Scientist: The binder covers a patch of loops on a C-type lectin domain-containing protein from Clupeocephala, where hydrophobic side chains lie among polar and charged ones.

The target sequence is: LVQMLLWSFVLCKSSALLFCPSHWVPYGGNCYYLVRDKKMWRDALAACHREGGDLASIHNIEEQSFIISQTGYLPTDVLWIGLNDQRNQLLFEWSDHSHVTFTQWLTGEPSHVTNIQEDCVLIRGKVSPVTLIGKWSTNSCSRYRSYICKIPKGMFNQL

The starting minibinder, 65 residues long, is: QELSDEQFFAWIQRNMQVNPVVEKVFLKKFGKKFGVPDPKKEAPKLSPAQRKEVVDYFRSKPKKQ

In silico complex, binder last:
Amino acid sequence: LVQMLLWSFVLCKSSALLFCPSHWVPYGGNCYYLVRDKKMWRDALAACHREGGDLASIHNIEEQSFIISQTGYLPTDVLWIGLNDQRNQLLFEWSDHSHVTFTQWLTGEPSHVTNIQEDCVLIRGKVSPVTLIGKWSTNSCSRYRSYICKIPKGMFNQL
Amino acid sequence: QELSDEQFFAWIQRNMQVNPVVEKVFLKKFGKKFGVPDPKKEAPKLSPAQRKEVVDYFRSKPKKQ
């Protein structure tokens, strides 16, 4: 019994090494990293790709809540996420190609103004009224914003 | 790689569930024409010809640039 508990503890230690790279925050089967260095959406996507991941997709209210509360999100952060309609107007998709099953649009979003193309989606910062914190809105993909990357956890990459 | 009509229609359906603008555009263009009930309560049951008509409409919508 004691040896089984010690072996289980060792396995838990090994599973802890399956977590995330340094500075990435684990949630579910993934790791998240909020990057404050501001980039246009395409460049933020490329930066996440270099880490082996993508701009974050968000699939339920629990994941949304985790991102807002546990990734080091500051009041001034406005974060690119992977949602965009660059391929076909109005038809949103995640850059990681997961299905769009959940959104958290700010009232009146997504924007569909005829003279302004806003094809990329961001999470609004905490400096807004509390009811607006964490809501999603469209923005020009050429704006410079912080962003959040998501990668799957590595099974034994840390060993 | 280009989506098939079936794949494209599924993409439209997913967006109708989560994007109020897509739902409004679909209902404005096709709601009376196809006699579609509330798509939020159930997915539209359209014939293959009707689905193709919807796909062709959304594929042809230009970007504003």
């Amino acid at each position: 019994l004691v040896q089984m508990l010690l072996w289980s503890f060792v396995l838990c230690k090994s599973s802890a090494l399956l977590f995330c790279p340094s500075h990435w925050v684990p949630y579910g089967g993934n790791c998240y990293y909020l990057v404050r260095d501001k980039k246009m959406w395409r460049d933020a996507l490329a930066a996440c790709h270099r880490e082996g991941g993508d701009l974050a997709s968000i699939h339920n209210i629990e994941e949304q809540s985790f991102i807002i509360s546990q990734t080091g999100y500051l009041p001034t952060d406005v974060l690119w996420i992977g949602l965009n309609d660059q391929r076909n107007q109005l038809l949103f998709e995640w850059s990681d190609h997961s299905h769009v099953t959940f959104t958290q649009w700010l009232t009146g979003e997504p924007s569909h103004v005829t003279n302004i193309q806003e094809d990329c989606v961001l999470i609004r910062g905490k400096v807004s009224p509390v009811t607006l914190i964490g809501k999603w809105s469209t923005n020009s993909c050429s704006r410079y914003r912080s962003y959040i990357c998501k990668i799957p956890k590595g099974m034994f990459n840390q060993l | 790689q280009e989506l098939s009509d079936e794949q494209f229609f599924a993409w439209i359906q997913r967006n109708m569930q989560v994007n109020p603008v897509v739902e409004k555009v679909f209902l404005k263009k096709f709601g009376k024409k196809f006699g579609v009930p509330d798509p939020k309560k159930e997915a539209p049951k359209l014939s293959p010809a009707q689905r193709k008509e919807v796909v062709d409409y959304f594929r042809s919508k230009p970007k504003k640039q």

Colleague: Everything we say here about structures and binding comes from computed predictions, not measurements.

Scientist: What happens with the edit K63L, in the binder's tail?

Colleague: K63 forms salt bridges with target D85 and D119, hydrogen-bonds to the D85 backbone, and lies against Q86, N88 and Q89. With leucine, predicted affinity falls, and the binder has no reliable placement. Leucine cannot make those polar links, which probably explains the loss.

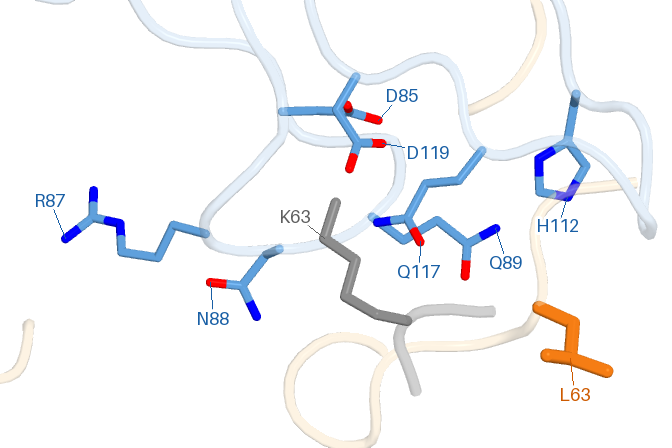
K63L, laid onto the earlier pose near target D85, Q89 and D119, with the old side chain gray, the new one orange and target residues blue. Here and below, any dashes link polar atoms that lie close in one sampled model; a bond that most other predictions lack is treated as absent in the text.

Scientist: And N19F, in the loop after helix 1?

Colleague: N19 hydrogen-bonds to the backbone of target L90 and touches F92 and P110. The variant is predicted to bind far more weakly than the start. Its position on the target is uncertain; perhaps the rigid ring is too bulky for this spot.

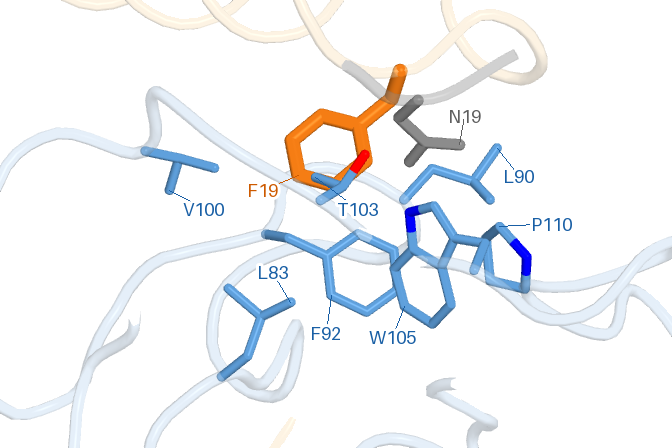
N19F, with target L90, F92, W105 and P110.

Scientist: What about N15H, in helix 1?

Colleague: N15 rests against target L91 and hydrogen-bonds to the F92 backbone. Histidine is strongly disfavored by the calculation, and no dependable arrangement emerges. Its ring may be unable to reproduce asparagine's hydrogen-bond geometry.

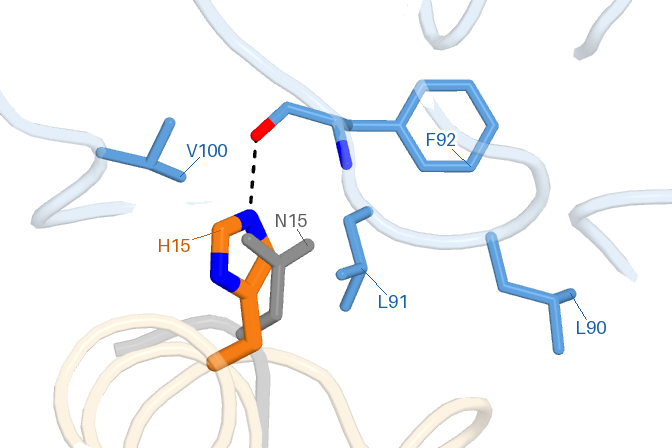
N15H, with target L90, L91 and F92.

Scientist: Earlier in that helix, what does F8G do?

Colleague: F8 lies against target N88 and L91. The modelled interaction gets much weaker, with no trustworthy pose. Glycine removes the ring covering L91 and tends to loosen helices, so either effect could contribute.

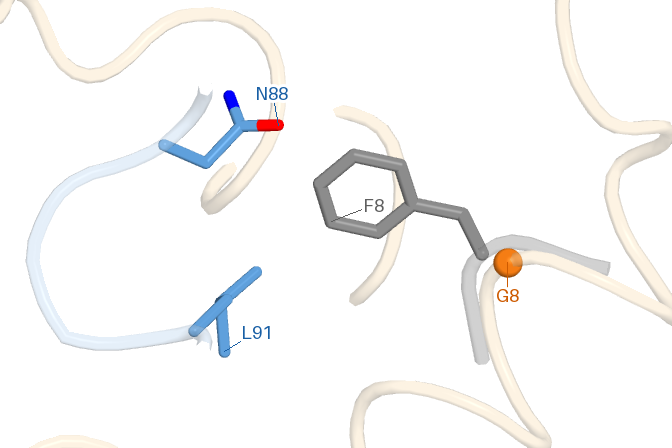
F8G, with target N88 and L91.

Scientist: Back at binder position 15, how does N15V fare?

Colleague: It replaces the same asparagine that meets target L91 and the F92 backbone. Predicted affinity falls sharply, and the binder cannot be placed with confidence. Valine's side chain cannot hydrogen-bond. Together with histidine, it suggests that this position needs a polar group of just the right shape and reach.

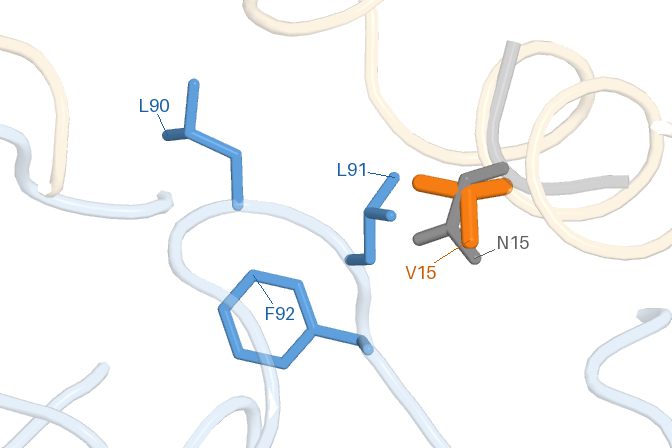
N15V, laid onto the earlier pose beside target L90, L91 and F92.

Scientist: What about N19I?

Colleague: Again the edit removes the asparagine that bonds to the target's L90 backbone and touches F92 and P110. This variant is predicted to bind far more tightly and becomes the running best. I19 nestles against target F92, W105 and P110. Elsewhere, binder W11 gains packing with target F92, while binder Q65 loses its packing with Q117. Covering this hydrophobic patch apparently outweighs the lost hydrogen bond, provided the side chain fits, as phenylalanine seemingly does not.

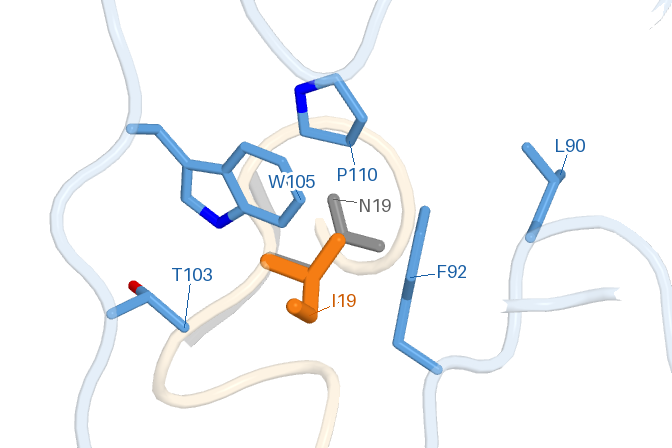
N19I, with target L90, F92, W105 and P110.

Scientist: With I19 carried forward, what does V21P do in helix 2?

Colleague: In the running best, V21 touches target L90. The modelled interaction gets stronger, so proline is kept. P21 sits against target P110. Proline often suits the first turn of a helix, and it may steady this segment while offering a compact nonpolar surface.

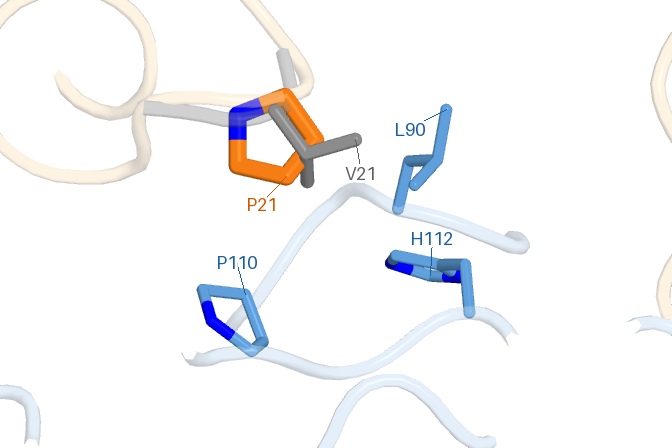
V21P, with target L90, P110 and H112.

Scientist: And P37K, in a binder loop?

Colleague: P37 has no consistent contact with the target. Predicted affinity rises, and the edit joins the running best. K37 has no consistent contact either, although the backbone of binder F58 gains a hydrogen bond to target N88. The effect may be indirect; the local contacts don't explain it.

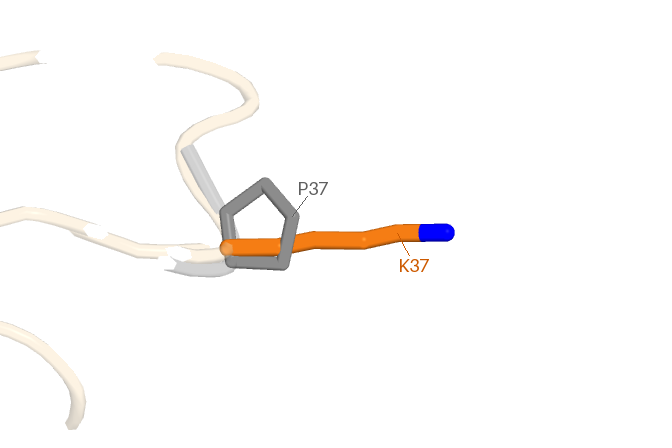
P37K, with no target residue close enough to draw.

Scientist: How about reversing a charge in helix 2 with K28E?

Colleague: K28 makes no lasting contact with the target. Predicted affinity is about the same, so the running best keeps lysine. Glutamate finds no target partner either, which probably explains the indifference.

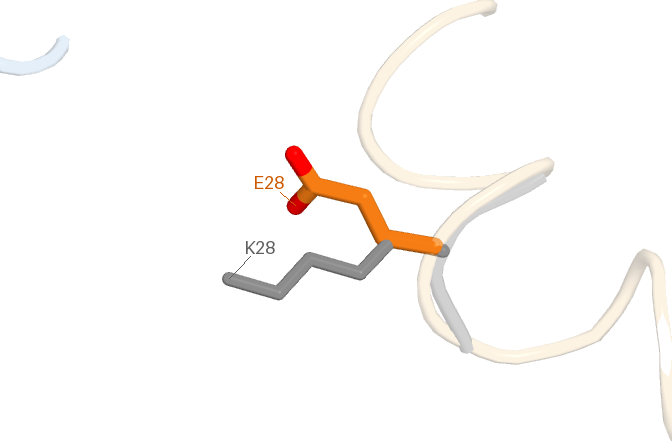
K28E, with no target residue near enough to show.

Scientist: What does I12R do in helix 1?

Colleague: I12 presses against target L91. The calculation heavily disfavors arginine and yields no reliable pose. A long, charged side chain probably disrupts the hydrophobic cluster around that leucine.

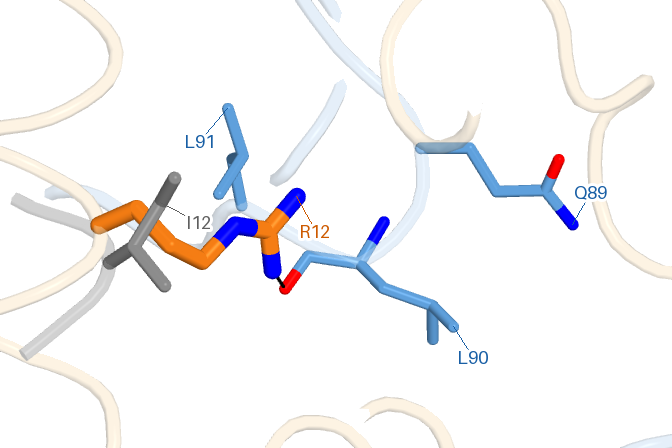
I12R, with target Q89, L90 and L91.

Scientist: And the trial with R59F, in helix 4?

Colleague: R59 only grazes target N88. The variant is predicted to bind much more weakly, and its placement is uncertain. So slight a contact doesn't explain so large a loss, though an effect on the binder's own fold is possible.

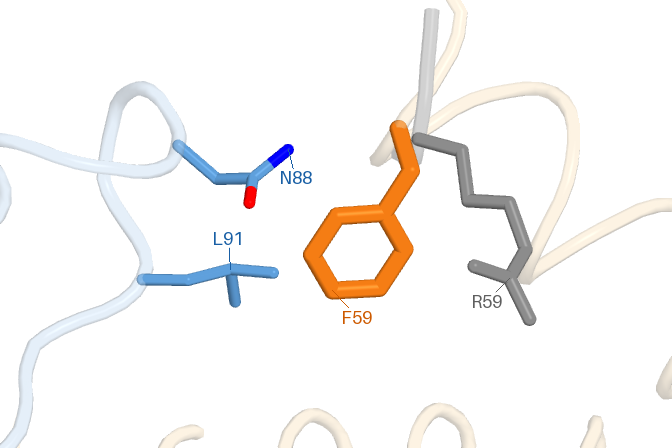
R59F, laid onto the earlier pose near target N88 and L91.

Scientist: What happens with W11R, in helix 1?

Colleague: W11 spreads across target R87, N88, L91, F92 and E93, and hydrogen-bonds to the F92 backbone. The modelled interaction gets weaker. R11 forms a salt bridge with E93, hydrogen-bonds to N88 and the L91 backbone, and still touches L91. But it puts positive charge near target R87, and binder F58 loses its bond to N88. The new polar links seem not to repay that repulsion and the loss of the broad ring.

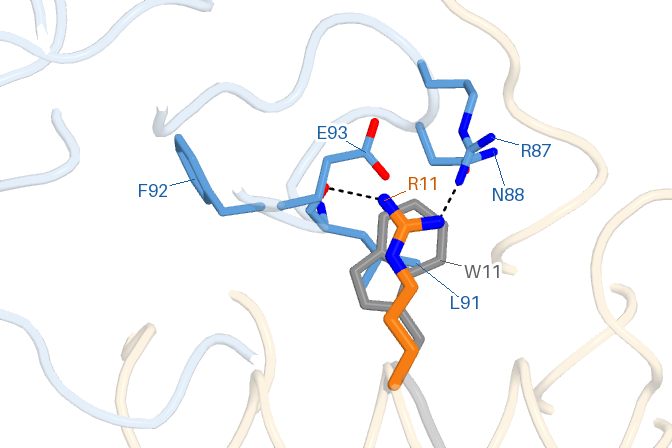
W11R, with target R87, N88, L91, F92 and E93.

Scientist: Near the binder's N-terminus, what about L3V?

Colleague: L3, in a loop, just brushes target R87. The calculation has no real preference, so leucine stays. V3 brushes R87 too, while binder N15 gains packing with target F92 and binder K63 loses it with N88. The position seems too peripheral for this mild edit to matter.

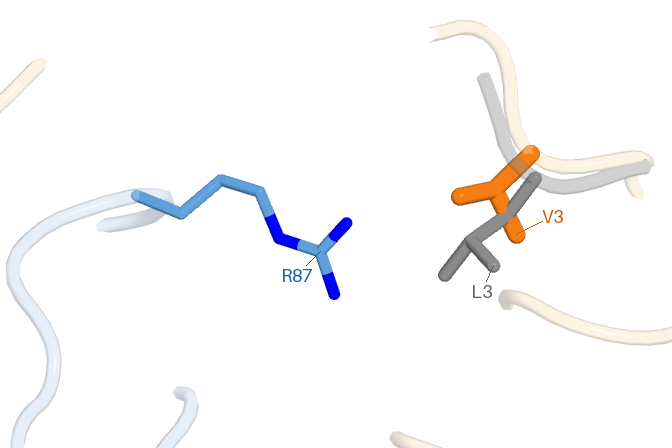
L3V, with target R87.

Scientist: How does I19S compare with the running best?

Colleague: I19 covers target F92, W105 and P110. With serine, predicted affinity falls steeply. S19 only skims L90, F92 and P110, and binder K63 loses packing with target Q86 and N88. Taken together, the variants suggest that serine is too small and polar, asparagine too polar and phenylalanine too bulky, while isoleucine fills the space.

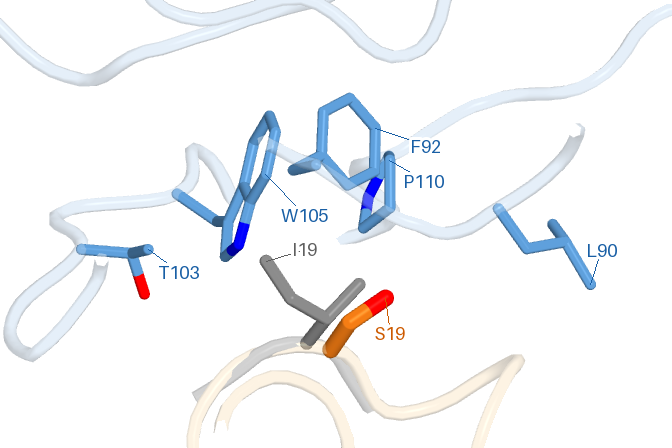
I19S, with target L90, F92, W105 and P110.

Scientist: And P21A, in helix 2?

Colleague: In the current running best, P21 contacts both target L90 and P110. The alanine variant is predicted to bind more weakly. A21 makes only glancing contact with target L90 and H112, and binder K63 loses packing with N88. Like valine, alanine lacks the ring that may both stiffen this turn and fit against P110.

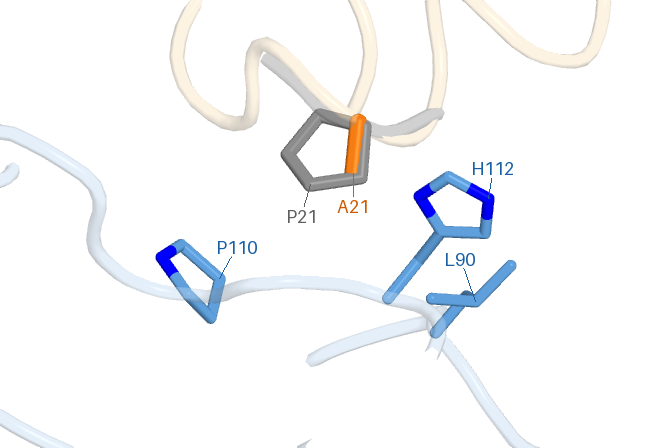
P21A, with target L90, P110 and H112.

Scientist: What does Q65H do at the tip of the binder's tail?

Colleague: Q65 hardly reaches target Q117. The modelled interaction is essentially unchanged, and the edit is not kept. H65 lies against target Q86 and Q117, but extra contact at a presumably mobile chain end may be worth little.

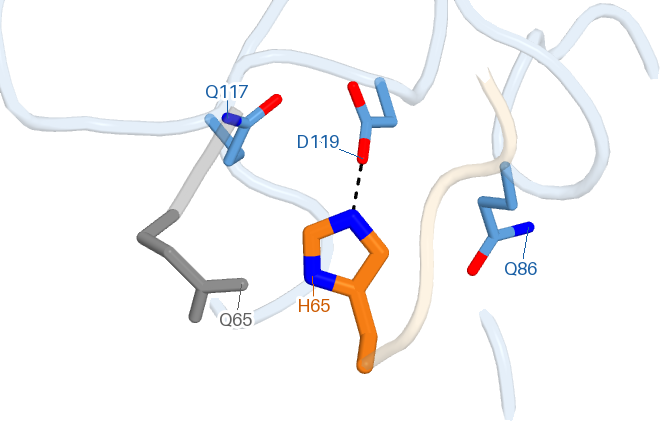
Q65H, with the old binder laid onto the new pose near target Q86, Q117 and D119.

Scientist: Which design is the best overall?

Colleague: The one carrying N19I, V21P and P37K. It is predicted to bind far more tightly than the start, and its interface is modelled with confidence.

Its sequence is: QELSDEQFFAWIQRNMQVIPPVEKVFLKKFGKKFGVKDPKKEAPKLSPAQRKEVVDYFRSKPKKQ

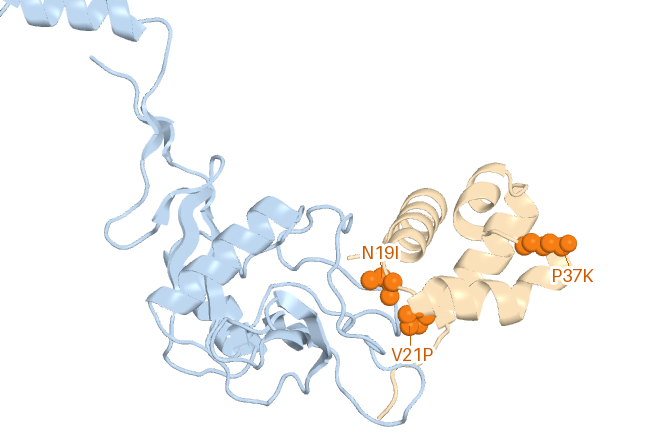
The whole final complex, with the target pale blue, the binder pale orange and side chains that differ from the start as orange spheres.

Scientist: So what does this target want from a binder?

Colleague: The predictions favor a nonpolar enclosure around target L91, with aromatic rings at binder positions 8 and 11 and an aliphatic side chain at 12. Binder V22 and F58 also touch L91, though no trial tests them. Beside that cluster, the calculation prefers a medium-sized hydrophobic residue at 19, here isoleucine, against target F92, W105 and P110, and proline at 21 against L90 and P110.

The favored polar anchors are asparagine at 15, for the target's F92 backbone, and lysine at 63, for its D85 and D119. Binder K37 and R59 are also preferred, for reasons their own contacts leave unclear. The predictions argue against putting arginine into the cluster around L91, stripping away its rings, replacing the polar anchors, or giving position 19 either a small polar side chain or a bulky aromatic one.